# Changing a minibinder for translationally-controlled tumor protein homolog

The target is a eukaryotic translationally-controlled tumor protein homolog.

Target sequence: MLLYTDIITGDEMVSDAYPIQIVDDVIMEVDCQLVTKGATQVDIGANPSAEGGDDEGVEESGGEQVNNVVDSFRLQSTSFDKKSYLTYIKGYLKQIKAELAKSNPERIPAFEAGAQKFVKKVVGDFKNYDFYTGESMNPDGMIALLNFREDGVTPYFSLFKDGLKAVKL

Starting binder, the first template: GRGEVDALIDEAFAAVSKLPADSEYLRKFRPAAQYRLRRLKRAINLSPEERLEILKSYLNRWKELLEKKGAGSFDFSVFDRVIALQ

All structures and binding outcomes here are computed predictions, not measurements.

## L65R

Problem: Would L65R be expected to tighten or loosen the grip on the target?

Solution: Loosen it greatly, the prediction says, so the template stays. Leu65, in the binder's third helix, rests against the target's Asp151. Arginine instead meets the target's Gly152 and hydrogen-bonds to the Glu150 backbone, while binder Arg61 loses its own bond to that backbone. Although this target loop is acidic, the new arginine may merely displace its neighbour.

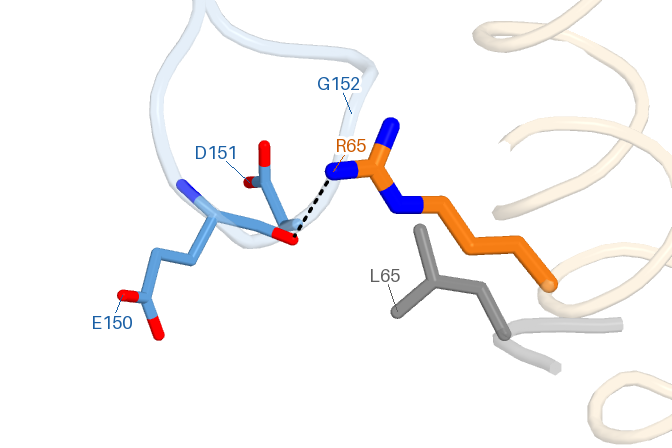
L65R beside the target's Glu150, Asp151 and Gly152, with the old side chain gray, the new one orange and target residues blue. Each close-up shows one of several predicted models, with close polar atoms joined by dashes; the description keeps to bonds found in a majority of the models.

## A32L and Y35M

Problem: Is predicted binding preserved in the A32L/Y35M mutant?

Solution: No, it is predicted to fall sharply, and neither change is kept. Both sit in the binder's second helix. Ala32 touches the target's Val153, and leucine also reaches Leu34, Phe148 and Pro155. Met35 retains the target's Leu34 but loses tyrosine's packing on Phe148 and hydrogen bond to Tyr132. The binder shifts position, perhaps from added bulk, the missing ring and hydroxyl, or both.

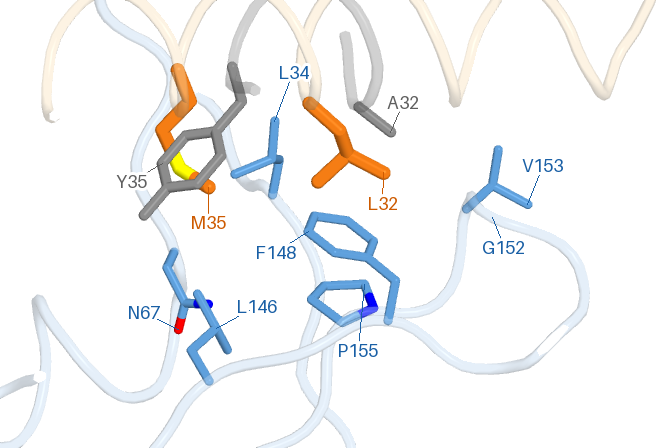
A32L and Y35M near the target's Leu34, Phe148, Val153 and Pro155.

## Y58R

Problem: Predict the outcome of Y58R on complex formation.

Solution: Complex formation is predicted to be favoured, and this mutant becomes the template. In the third helix, Tyr58 only grazes the target's Asn128, and arginine grazes Lys127 and Asn128. Binder Asn45 also gains contact with the target's Ser79. These light contacts explain little, though a flexible, positive side chain may suit the target's nearby backbone oxygens and Asp130.

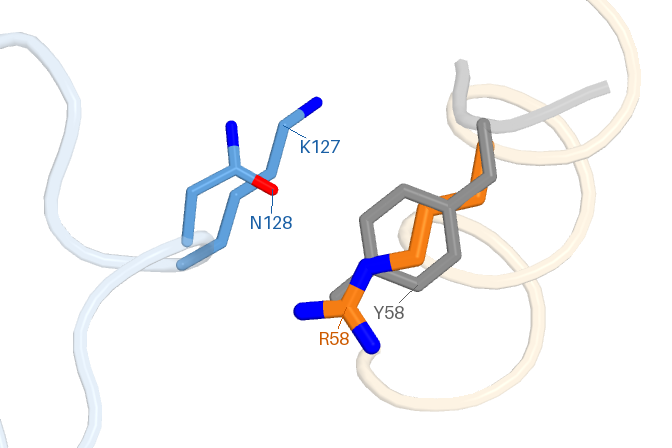
Y58R beside the target's Lys127 and Asn128.

## F29N and R30F

Problem: Is the F29N/R30F mutant predicted to bind more strongly?

Solution: No, it appears to bind far more weakly, and the template stands. In the second helix, Phe29 lies against the target's Val153, while Arg30 has no consistent partner. The mutant cannot be placed on the target with confidence, so its contacts are unknown. Losing the hydrophobic ring is a plausible cause, but R30F could contribute.

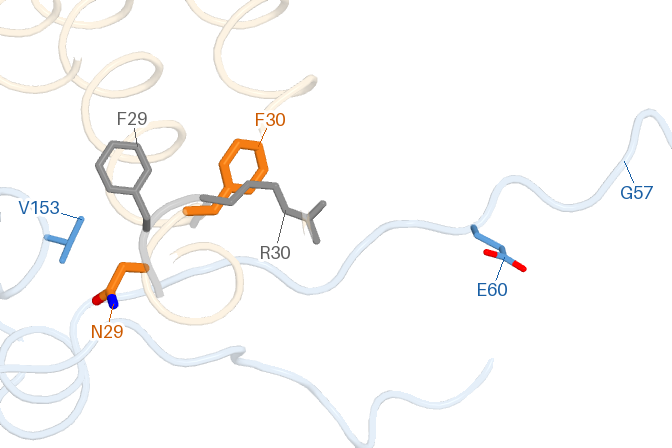
F29N and R30F with the target's Gly57, Glu60 and Val153.

## P31E and R39I

Problem: Would P31E with R39I be expected to tighten or loosen the grip?

Solution: Tighten it, by prediction, and both second-helix changes join Y58R in the template. Glu31 packs against the target's Gln65, as proline does. Ile39 stays against the target's Asp130 but gives up arginine's salt bridge there and its hydrogen bonds to Ser77 and Tyr132.

Binder Ala32 moves from the target's Val153 to Phe148, binder Tyr35 trades Phe148 for Val66 and Asn67, and binder Asn45 leaves Ser79. Removing a proline may steady the helix, or the compact isoleucine may let it seat better; the two changes cannot be judged separately.

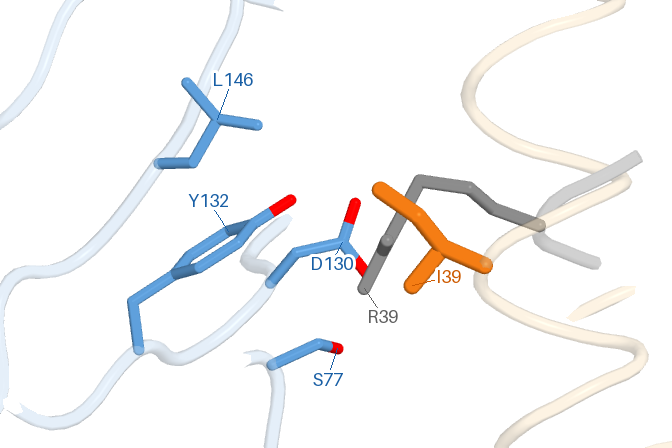
R39I among the target's Ser77, Asp130, Tyr132 and Leu146.

## R38Y and L46V

Problem: Is predicted binding preserved in the R38Y/L46V mutant?

Solution: No, the modelled binding is reduced, and the template is retained. Arg38, in the second helix, lies along the target's Glu64 and hydrogen-bonds to the Gln65 backbone, whereas tyrosine finds no lasting contact. In the following binder loop, Leu46 covers the target's Ser79, Phe80 and Asp81, but the shorter valine misses Asp81. Either loss could matter, and a new backbone hydrogen bond from binder Asn45 to the target's Ser79 apparently fails to compensate.

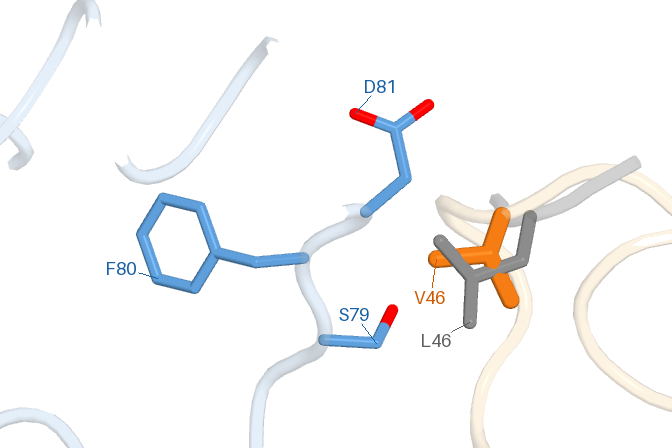
L46V against the target's Ser79, Phe80 and Asp81.

## K28Q and I44T

Problem: Predict the outcome of K28Q with I44T on complex formation.

Solution: They are predicted to leave it about the same, so neither is adopted. In the second helix, Gln28 packs on the target's Val153 just as lysine does, presumably through the carbon stem they share. Binder loop position 44 has no regular target contact as isoleucine or threonine.

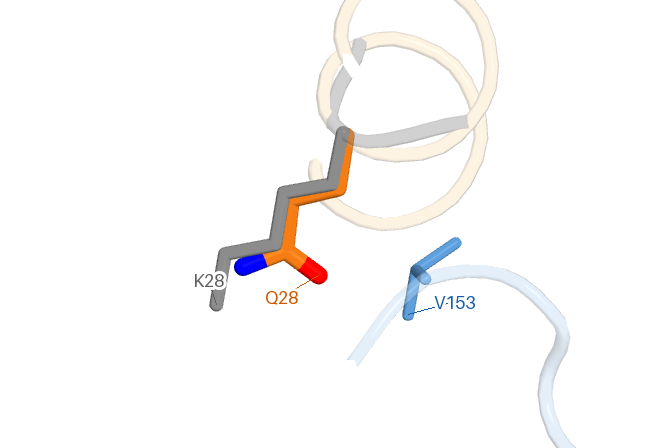
K28Q beside the target's Val153.

## E53D

Problem: Is the E53D mutant predicted to bind more strongly?

Solution: No, it appears comparable, and the template keeps Glu53. Either acid at this third-helix position only brushes the target's Lys127, so shortening the side chain while keeping its charge probably disturbs little.

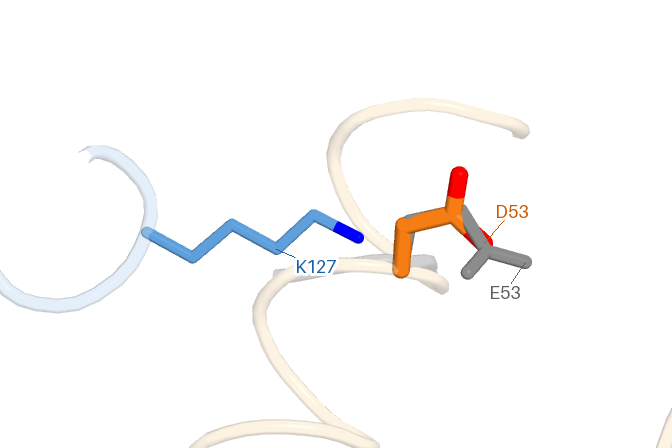
E53D near the target's Lys127.

## R36Q

Problem: Would R36Q be expected to tighten or loosen the grip?

Solution: Neither, likely, so the template is unchanged. Arg36, in the second helix, engages the target through a hydrogen bond to the Asn128 backbone, a salt bridge with Asp130 and packing on Phe148. Glutamine keeps only the packing, while binder Arg61 gains hydrogen bonds to the target's Asn147 and Phe148 backbone. The salt bridge seems dispensable, or those new bonds offset its loss.

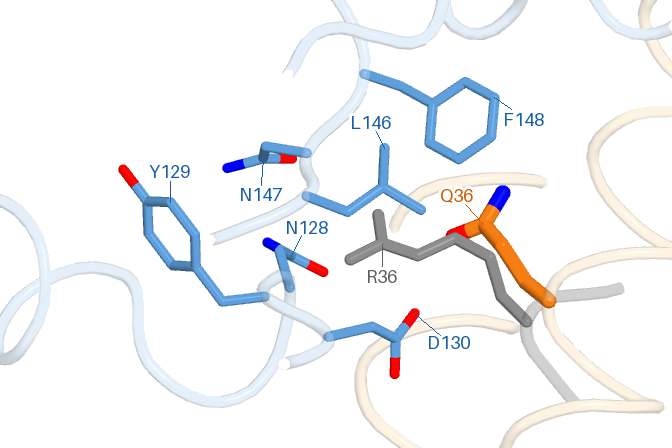
R36Q with the target's Asn128, Asp130, Asn147 and Phe148.

## K28Q

Problem: Is predicted binding preserved with K28Q alone?

Solution: Yes, it is predicted to be essentially preserved, and the template keeps Lys28. Both side chains rest on the target's Val153. Valine offers no partner for a charge, which may be why removing one matters so little.

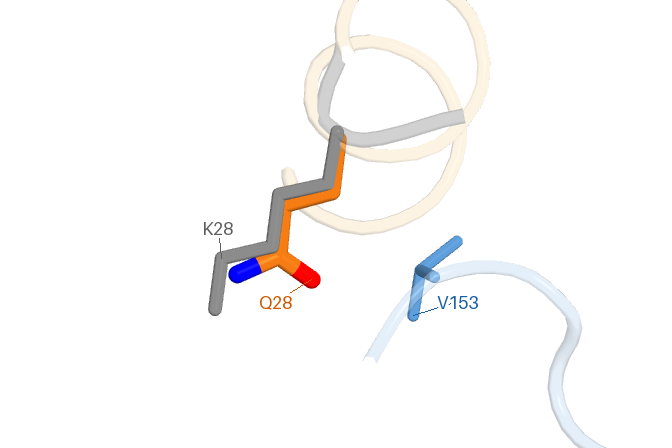
K28Q against the target's Val153.

## L46H

Problem: Predict the outcome of L46H on complex formation.

Solution: Complex formation is predicted to be strongly disfavoured, and Leu46 stays. Leucine in this binder loop spans the target's Ser79, Phe80 and Asp81, while histidine reaches only Ser79. Binder Arg58 also loses a hydrogen bond that it makes in the current template, to the target's Tyr129 backbone. A flat, polar ring seems to fit this patch poorly, and since valine also covers less of it, leucine's length and shape probably both count.

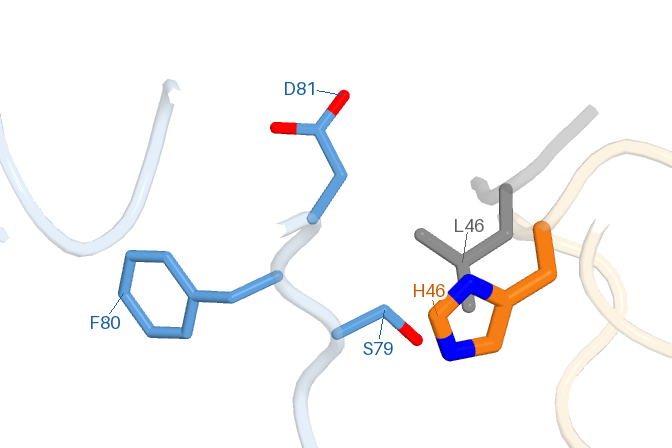
L46H beside the target's Ser79, Phe80 and Asp81.

## K28Q and S57N

Problem: Is the K28Q/S57N mutant predicted to bind more strongly?

Solution: No, it appears comparable, and neither change carries forward. Binder Gln28 again touches the target's Val153. In the third helix, Asn57 keeps serine's contact with the target's Lys127 and adds a hydrogen bond to Asn128. That bond brings no evident gain, perhaps because it only replaces bonds to water.

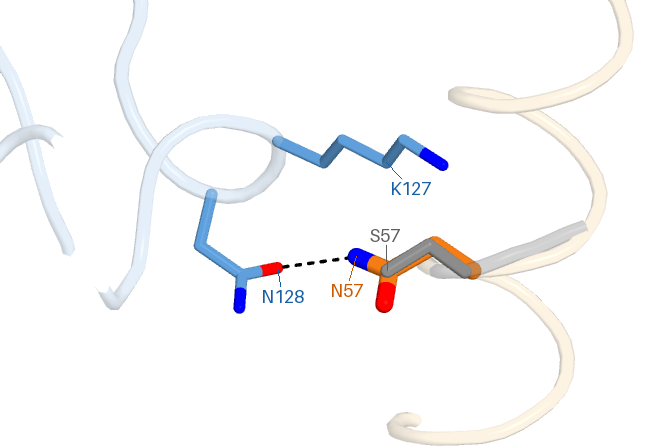
S57N beside the target's Lys127 and Asn128.

## I54S and R58S

Problem: Would I54S with R58S be expected to tighten or loosen the grip?

Solution: Loosen it, according to the prediction, so the template remains. Both changes shorten third-helix side chains. Ile54 packs on the target's Lys127, which serine hardly reaches. In the current template, Arg58 hydrogen-bonds to the target's Lys127 and Tyr129 backbones and forms a salt bridge with Asp130; Ser58 merely skims Asn128.

Binder Arg36 leaves the target's Phe148 and switches its backbone bond from Asn128 to Lys127, while binder Ser57 and Arg61 gain bonds to the target's Asn128 and Asn147, respectively. This rearrangement seems insufficient to replace the two larger side chains.

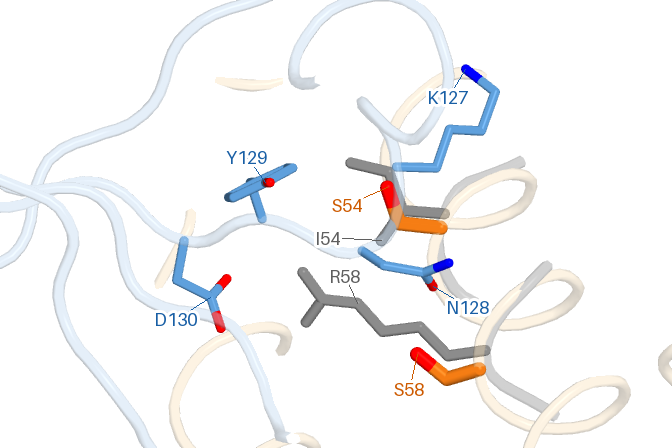
R58S and I54S near the target's Lys127, Asn128, Tyr129 and Asp130.

## A43E and R58K

Problem: Is predicted binding preserved in the A43E/R58K mutant?

Solution: No, a large drop is predicted, and both changes are discarded. Binder loop residue Ala43 scarcely touches the target's Ser79, and glutamate hydrogen-bonds to it. Lys58 keeps arginine's charge but loses its backbone bonds and salt bridge, only grazing the target's Lys127 and Asn128. Binder Arg36 also loses the target's Asn128 and Asp130, and binder Leu46 loses Ser79. Arginine's forked tip may hold several partners as lysine cannot, though Glu43 could also be unsettling the loop.

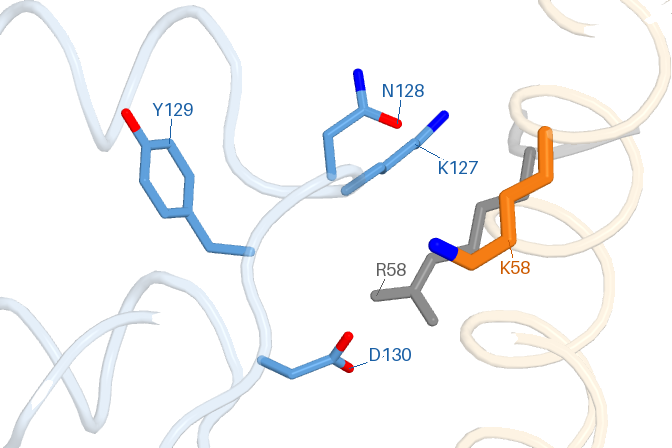
R58K with the target's Lys127, Asn128, Tyr129 and Asp130.

## E31R and R36D

Problem: Predict the outcome of E31R with R36D on complex formation.

Solution: Complex formation is predicted to be heavily disfavoured, and the template holds. Both changes reverse second-helix charges. Arg31 retains contact with the target's Gln65 and adds Leu34. Asp36 loses arginine's contacts and puts a negative charge beside the target's Asp130. The binder shifts, and its Tyr25, Tyr35 and Arg38 lose packing on the target's Asp151, Asn67 and Glu64, respectively. Since neutral Gln36 is tolerated, repulsion or lost Phe148 packing is a plausible cause, although E31R is not tested alone.

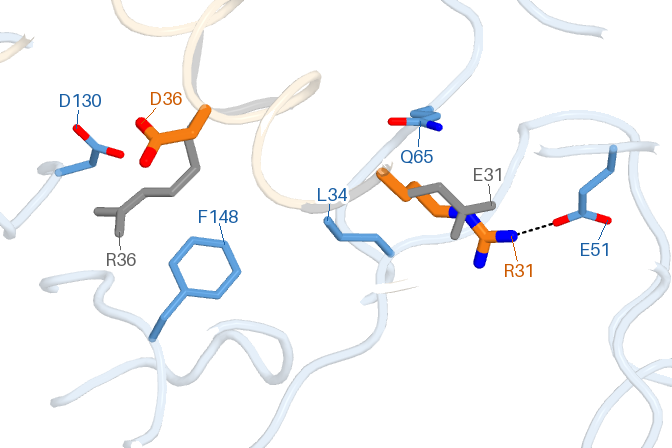
R36D and E31R near the target's Leu34, Gln65, Asp130 and Phe148, with the old binder overlaid on the new pose.

## What the target wants from a binder

The best design carries P31E, R39I and Y58R. It has a confidently modelled interface and is predicted to bind far better than the starting binder.

Final sequence: GRGEVDALIDEAFAAVSKLPADSEYLRKFREAAQYRLRILKRAINLSPEERLEILKSRLNRWKELLEKKGAGSFDFSVFDRVIALQ

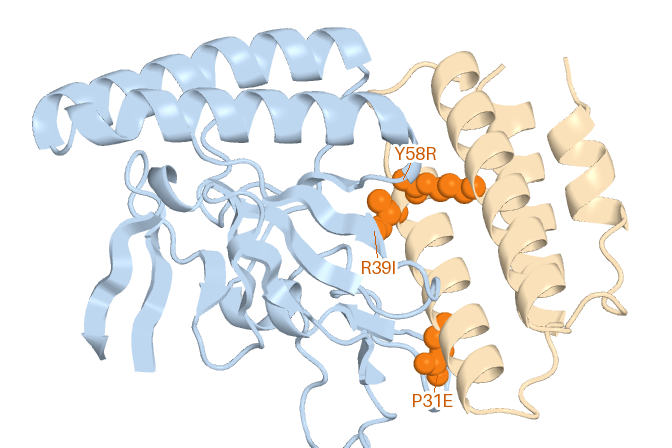
The final complex, with the target pale blue, the binder pale orange and side chains that differ from the start as orange spheres.

The clearest predicted preferences in the binder are leucine at 46, against the target's Ser79 to Asp81, and arginine at 58, reaching the target's backbone and Asp130. Evidence from paired changes also favours aromatic Phe29 on the target's Val153, small Ala32 on Phe148, Tyr35 bonded to Tyr132, long, positive Arg38 by Glu64, and hydrophobic Ile54 on Lys127. Glu31 and Ile39 are favoured as a pair. Binder Tyr25 also contacts the target's Asp151 and Val153, but is never varied.

Binder positions 28, 44, 53 and 57 tolerate the polar replacements tried, and 36 accepts arginine or glutamine. The predictions favour avoiding histidine at 46, arginine at 65 and, less certainly, an acid at 36 or lysine or serine at 58. An extra hydrogen bond or contact does not by itself improve predicted binding.